An exposed β-sheet poses a chemical problem for a binder: its edge offers backbone hydrogen bonds that require precise alignment, while its face mixes greasy side chains with charged ones. The site here, on an FHA domain-containing protein from Agromyces, is such a surface, and the design is a 72-residue minibinder.

Target sequence: MVFGSGLVGRNPVAQPGEHFDHLVQIADRTLSVSKTHLEFGEHDGILWVADRFSGNGTIVRRPDDGALRCEPGRRYLVPRGSRVELASQFFEVG

Starting binder: SEELEEELEREARERAKEIFPDDVEGVERATVRRRRFPFAGGRYLYFFQFIFDSKEDGEIRQVTIIYLRRRR

Predicted complex (target, then binder):
């Protein structure tokens, strides 16, 4: 059984014709996180994220890199130790 | 996998306290939302979200820590 992808946002919704296995809400009282902010998936045991043209952008901080503002639509690997920032919210990969 | 999930939750809560060192009591008492998503190769994405009131300003804060691990 193979599962590959999901969306994260304040109220994430797939576009017509898209399929995602998981829709993950993040509460955000500041309303700085877009409804559908980023997508995620897995490649060879490592998570990746891709910004979905969010209003405030997505920043990825890897253990061996400084902050990197994501180009919308481009996949970025987020290995253990990474932080992914969605405007005023974030998650860490442990 | 129950043992792994409990271990990861403990690790996640300790990490959350490191992220919010001025709100350790709040993180300790935080509501935790746990989710588990299956992935390829027998792996799961473990999702731990801590929601708490900050005593500094009374605002609700949250932090999410995720792990990609093989189930046991």
């Amino acid at each position: 059984m193979v599962f590959g992808s999901g969306l994260v946002g304040r109220n994430p919704v797939a576009q017509p014709g898209e399929h995602f296995d998981h829709l993950v809400q993040i509460a955000d009282r500041t309303l700085s996180v877009s409804k559908t902010h980023l997508e995620f998936g897995e490649h060879d045991g490592i998570l990746w994220v891709a910004d979905r043209f969010s209003g405030n952008g997505t920043i990825v901080r890897r253990p061996d890199d400084g902050a990197l503002r994501c180009e919308p639509g481009r996949r970025y690997l987020v290995p253990r130790g990474s932080r992914v920032e969605l405007a005023s919210q974030f998650f860490e990969v442990g | 996998s129950e043992e792994l999930e409990e271990e990861l939750e403990r690790e996640a809560r300790e990490r959350a306290k490191e992220i919010f060192p001025d709100d350790v009591e709040g993180v300790e008492r935080a509501t935790v939302r746990r989710r588990r998503f299956p992935f390829a190769g027998g792996r799961y994405l473990y999702f731990f979200q801590f929601i708490f009131d900050s005593k500094e300003d009374g605002e609700i804060r949250q932090v999410t820590i995720i792990y990609l691990r093989r189930r046991r």

At the start, the binder's third strand pairs with the target's backbone at E92 and G94. Its other strands cover the target's H22, V24, F40 and L47, and its helix lies against F90 and E92. Each step mutates the running best and is compared with it. All structures and outcomes here are computed predictions, plausible but untested by experiment.

## Step 1: I66V

The binder's I66, on the third strand, rests against the target's L47, F91 and V93 and makes backbone hydrogen bonds with E92 and G94. With valine here, the design is expected to be a stronger binder and becomes the running best.

V66 keeps the backbone bonds and the F91 and V93 contacts, although both it and the binder's F39 lose L47. Valine retains the β-branching that suits a strand, and its smaller size may let the paired strands settle more comfortably.

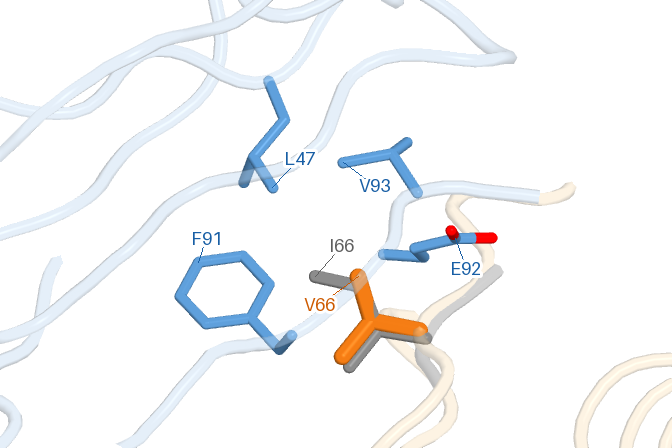
I66V beside the target's L47, F91, E92 and V93, with the old side chain gray, the new one orange and target residues blue. Only one of the repeated predictions is pictured each time, with dashes for its possible hydrogen bonds; the text follows the consensus of the predictions, so the two can differ.

## Step 2: F37L+Q49T+R69I

On the binder, F37 covers the target's H22 and V24, and Q49 grazes I26. R69 lies against the target's similarly charged R80 and hydrogen-bonds to the G94 backbone. The combination is expected to be a weaker binder.

L37 touches the target's H22 and F40, but T49 and I69 find no lasting partner. The binder's Q62 also loses its bond to A27. Lost polar contacts may explain the decline, though no single mutation can be blamed.

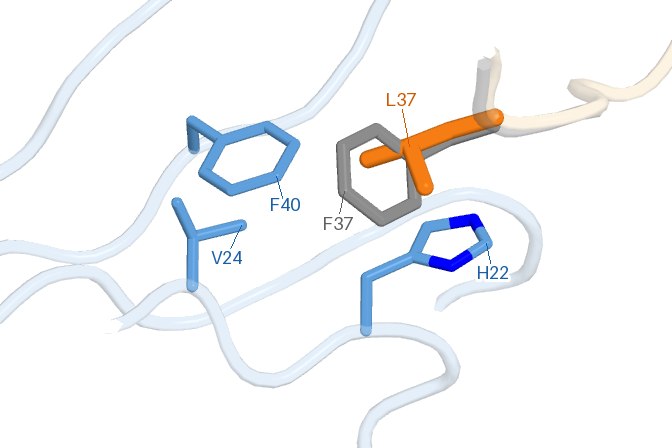
F37L with the target's H22, V24 and F40.

## Step 3: R35Q+I65D+R69E

The binder's R35 hydrogen-bonds to the target's Q25 backbone, I65 brushes E92 and G94, and R69 meets R80 and G94. A much weaker binder is expected from this trio.

The variant has no reliable placement on the target, so its contacts cannot be read. Aspartate is a poor strand former and would put negative charge near the target's E92, which is one possible cause.

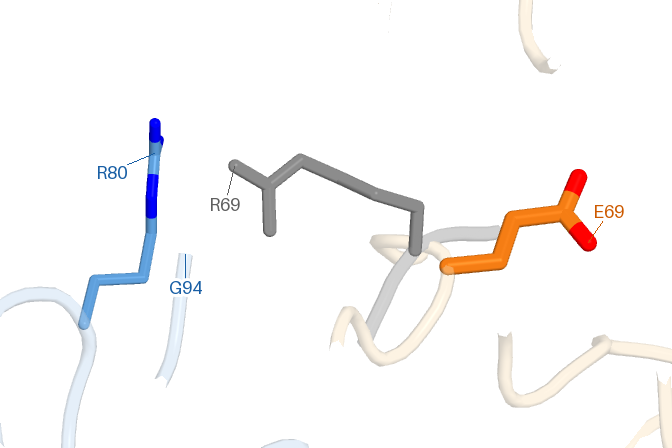
R69E with the target's R80 and G94.

## Step 4: F37L+T64I

The binder's F37 sits on the target's H22 and V24, while T64 touches F91 and pairs with the E92 backbone. Together these mutations are expected to give a stronger binder, and both are carried forward.

L37 again exchanges V24 for F40. I64 keeps threonine's contacts and also reaches the target's I26. Replacing a hydroxyl with hydrocarbon plausibly suits the nonpolar patch formed by I26 and F91, although the gain belongs to the pair.

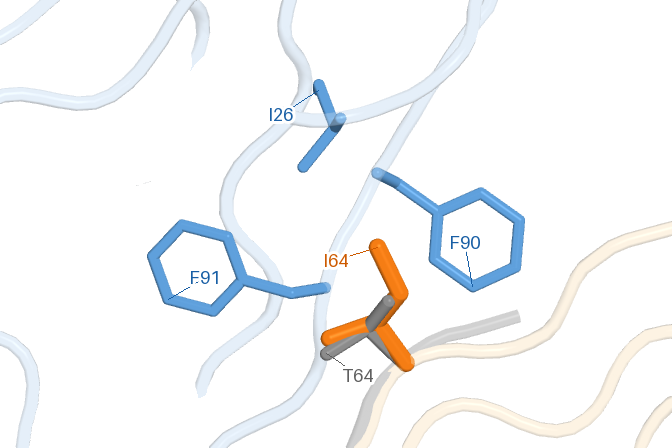
T64I with the target's I26, F90 and F91.

## Step 5: I64T+V66I+R69P

The binder's I64 contacts the target's I26 and F91, V66 contacts F91 and V93, and R69 lies against R80. Restoring the original residues at 64 and 66 while adding proline is expected to make a far weaker binder.

The backbone pairing survives, but T64 loses I26, I66 lacks the V93 contact, and P69 has no stable partner. The binder's P38 and F39 also leave the target's H22. Poorer packing and a proline constraining the strand's end could both contribute.

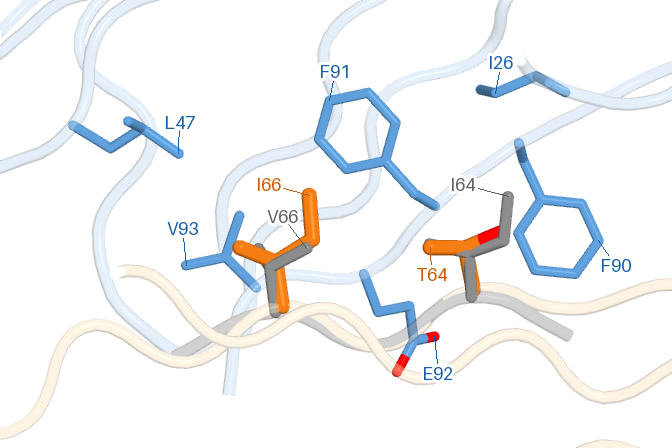
V66I and I64T with the target's I26, L47, F90, F91, E92 and V93.

## Step 6: L45F+Q62L

L45, on the binder's second strand, lies on the target's F40 and L47. The binder's Q62 hydrogen-bonds to Q89 and to the A27 backbone. This variant is expected to be a much weaker binder.

F45 has the same partners as leucine, whereas L62 merely leans on Q89. Leucine's side chain cannot replace the amide's hydrogen bonds, which is the visible loss, but crowding by the larger ring at 45 may also matter.

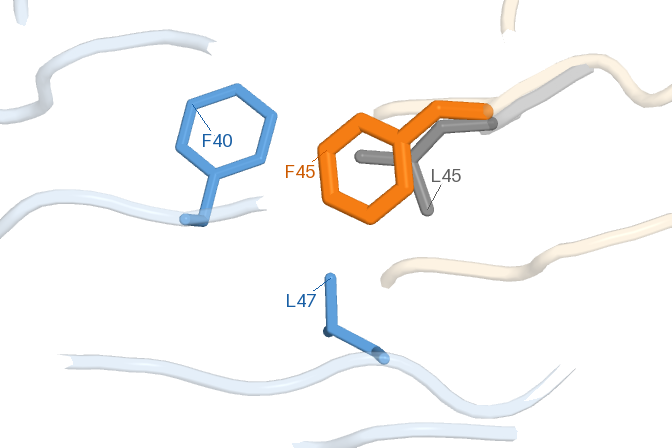
L45F with the target's F40 and L47.

## Step 7: A40G+R69E

The binder's A40 only skims the target's F3, and R69 sits against R80. The prediction for the pair is a weaker binder.

G40 still skims F3. Glutamate might seem a natural partner for the target's R80, yet E69 makes no steady contact, and the binder also loses touches on H22 and G45. An opposite charge probably helps little unless it is positioned to pair.

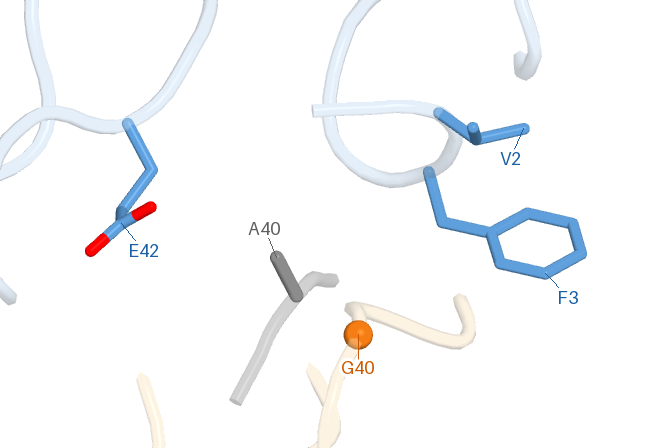
A40G with the target's V2, F3 and E42.

## Step 8: R15Y+L37Y

From the binder's helix, R15 forms a salt bridge with the target's E92 while lying near the positive R83. The binder's L37 touches H22 and F40. With tyrosine at both positions, the design is expected to be a weaker binder.

Y15 rests on the target's E92 and hydrogen-bonds to it, and Y37 contacts H22 and V24. The salt bridge may be worth more than relief from the nearby like charge, though the bulkier residue at 37 could share responsibility.

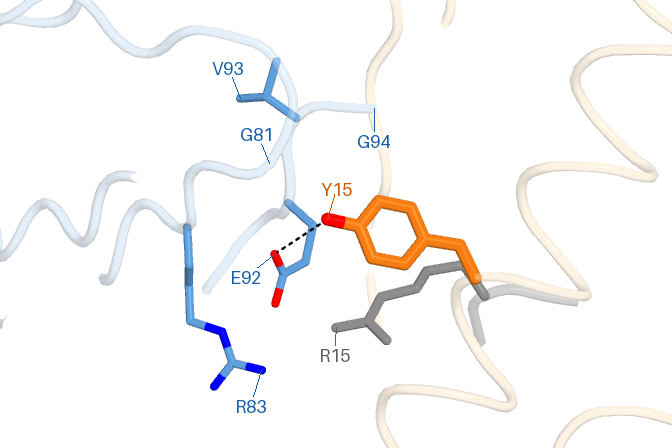
R15Y with the target's G81, R83, E92, V93 and G94.

## Step 9: R33I+I51P+I60P

The binder's R33 and I51 have no persistent target contacts, and I60 just reaches the target's R29. These changes are expected to yield a stronger binder, so all three join the running best.

I33 and P51 remain off the interface, while P60 now sits against R29. The contacts explain little of the gain. Proline restricts backbone motion and may help hold the binder in a suitable shape, but the three effects are not separated.

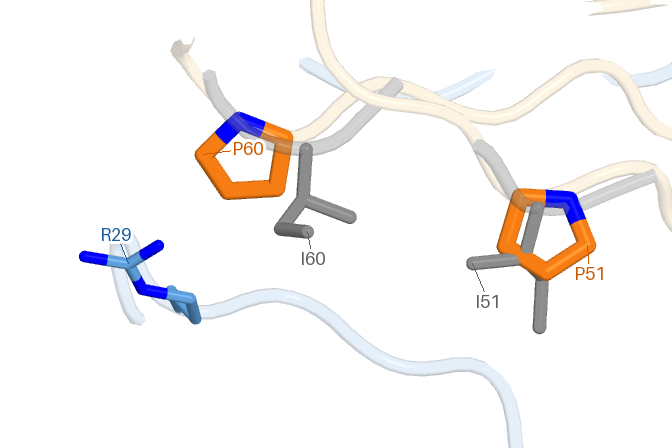
I60P and I51P with the target's R29.

## Step 10: L37M+I64Q+V66T

The binder's L37 touches the target's H22, while I64 and V66 cover I26, F91 and V93 along the paired strand. The resulting design is expected to be a far weaker binder.

No dependable bound arrangement emerges. Glutamine and threonine would bring polar groups onto a nonpolar patch, where shedding water is costly. That is a likely reason, though methionine's part is unknown.

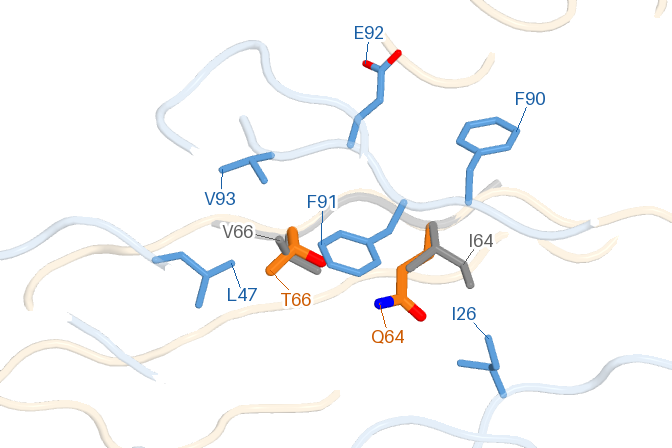
V66T and I64Q, with the variant laid onto the earlier design's pose, beside the target's I26, L47, F90, F91, E92 and V93.

## Step 11: I19H+Y67Q

I19, in the binder's helix, lies against the target's F90 and E92, and the binder's Y67 rests on G94. Here a weaker binder is expected.

H19 keeps F90 and gains hydrogen bonds to the target's R83 and E92, while Q67 still touches G94. Added hydrogen bonds need not pay, since they replace bonds to water, and both mutations probably give up useful nonpolar surface.

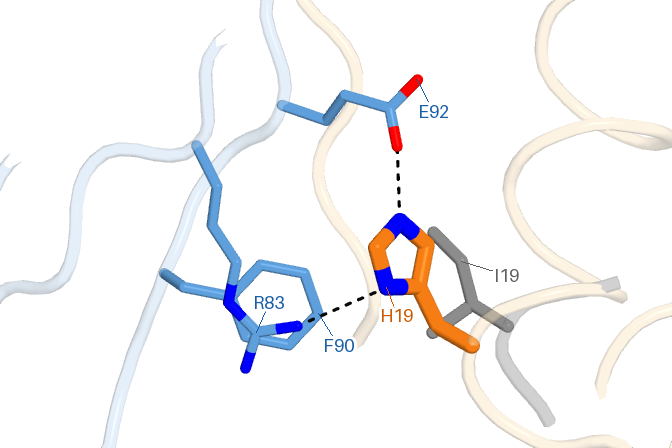
I19H with the target's R83, F90 and E92.

## Step 12: A40G+L68N

The binder's A40 grazes the target's F3, and L68 lies on G45 and I46. Predicted binding is about the same, so the running best stays.

G40 lightly touches the target's F3, G4 and E42, and N68 hydrogen-bonds to the G45 backbone. Some packing on H22, L47 and V93 disappears elsewhere. The new bond may offset the lost nonpolar contact.

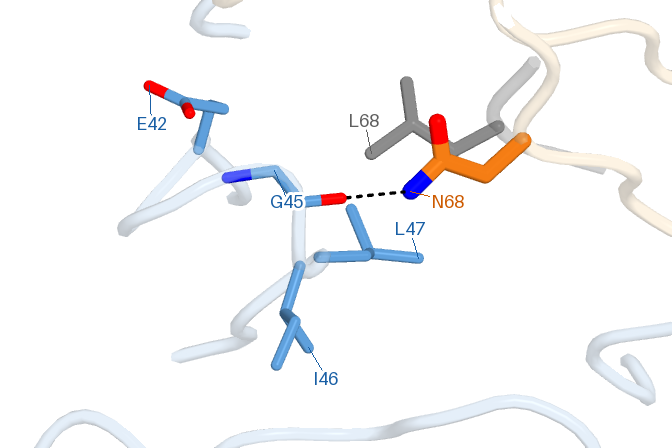
L68N with the target's E42, G45, I46 and L47.

## Step 13: A40G

This mutation alone removes the binder's A40 methyl group, which brushes the target's F3. The design is expected to be neither a stronger nor a weaker binder, and alanine is retained.

G40 still brushes F3, and the binder's R43 slips off the target's G45. The methyl seems to contribute little. This points to R69E as the likelier liability in step 7, although that step used an earlier running best.

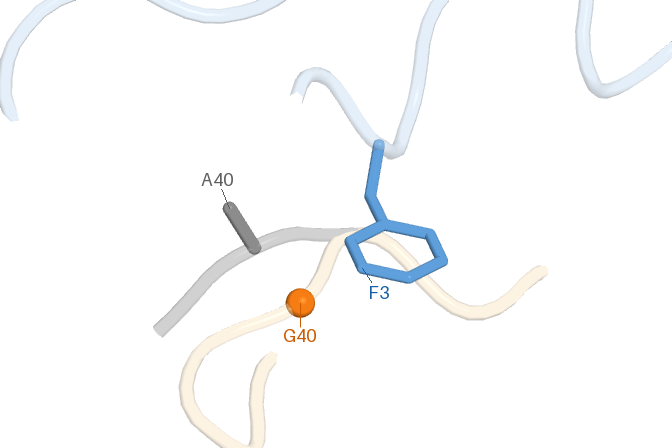
A40G with the target's F3.

## Step 14: R15Y+L68F+R69H

The binder's R15 pairs with the target's E92, L68 touches G45 and I46, and R69 bonds to the G94 backbone near R80. This set is expected to produce a weaker binder.

Y15 again replaces the salt bridge with a hydrogen bond and packing. F68 shifts onto the target's E42, G45 and L47, while H69 has no steady contact. The larger ring apparently fails to make up for the lost arginine interactions.

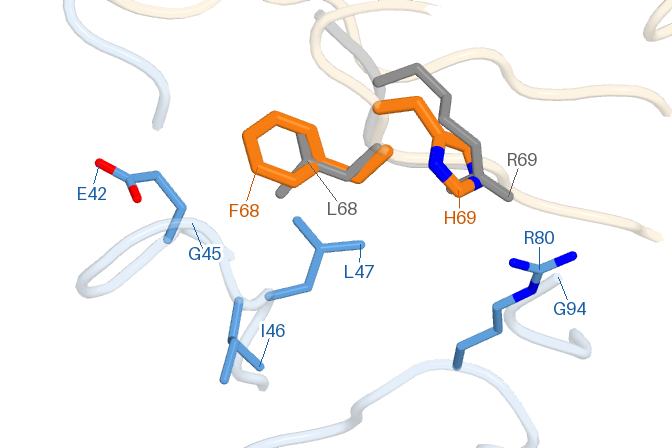
L68F and R69H with the target's E42, G45, I46, L47, R80 and G94.

## Step 15: L37I+A40L+V66K

The binder's L37 contacts the target's H22, A40 skims F3, and V66 sits on F91 and V93. The expected result is a much weaker binder.

I37 keeps H22, and L40 rests more fully on F3. K66 preserves the backbone pairing and the F91 contact but loses V93, and the binder's R35 loses its bond to Q25. A long, charged side chain in this greasy spot is the leading suspect.

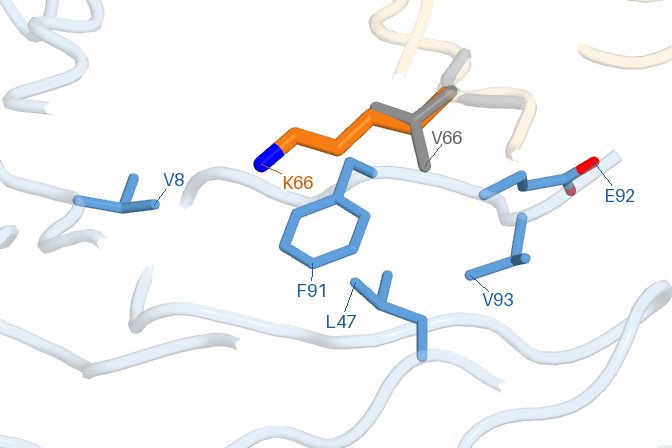
V66K with the target's V8, L47, F91, E92 and V93.

## Step 16: F39Y+R43F+I64F

The binder's F39 nestles among the target's G4, H22, F40, G41, E42 and L47. Its R43 touches G45, and its I64 covers I26 and F91. With these aromatic replacements, the design is expected to be a weaker binder.

Y39 retains only the target's F40, G41 and E42. F43 and F64 keep their predecessors' partners, while the binder's R35 loses Q25. The added hydroxyl may displace the ring at 39, though extra bulk at 64 could also disturb the fit.

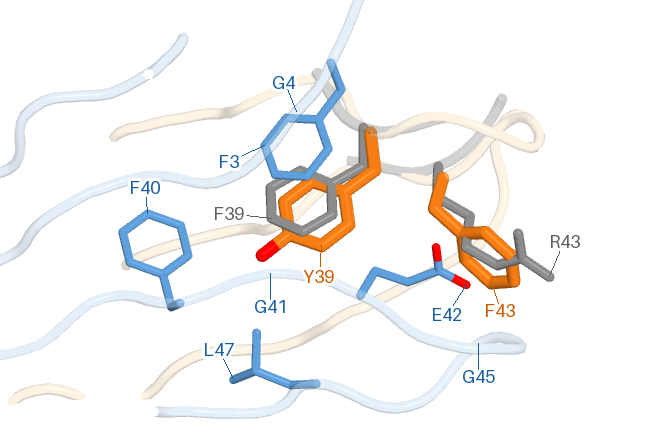
F39Y and R43F with the target's F3, G4, F40, G41, E42, G45 and L47.

## What this target wants

The overall best is the design from step 9, carrying R33I+F37L+I51P+I60P+T64I+V66V's valine, the last introduced as I66V. It is expected to be a much stronger binder than the start, and its interface is modelled with confidence.

Final binder: SEELEEELEREARERAKEIFPDDVEGVERATVIRRRLPFAGGRYLYFFQFPFDSKEDGEPRQVIIVYLRRRR

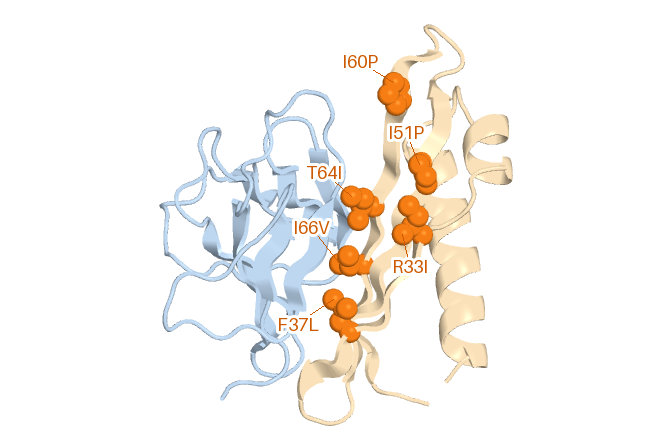
The final complex, with the target pale blue, the binder pale orange and side chains that differ from the start as orange spheres.

The predictions favor a strand paired with the target's E92 and G94, with compact, β-branched nonpolar side chains over I26, F91 and V93: isoleucine at binder position 64 and valine at 66. Beside it, the binder's L37, F39, L45 and F47 cover the nonpolar surface around the target's H22, V24, F40 and L47, while I19 covers F90.

Around this core, the favored design keeps the binder's R15 for the E92 salt bridge, Q62 for hydrogen bonds to A27 and Q89, and R35 and R69 for the Q25 and G94 backbones. Prolines at 51 and 60 are favored together with I33. Position 40 accepts glycine, and 68 appears to accept asparagine.

The predictions disfavor polar or charged residues at 64 and 66, extra aromatic bulk, and replacing R69 merely because the target's R80 is close. Most of these preferences rest on combined mutations, and among the gains only valine at 66 is tested alone.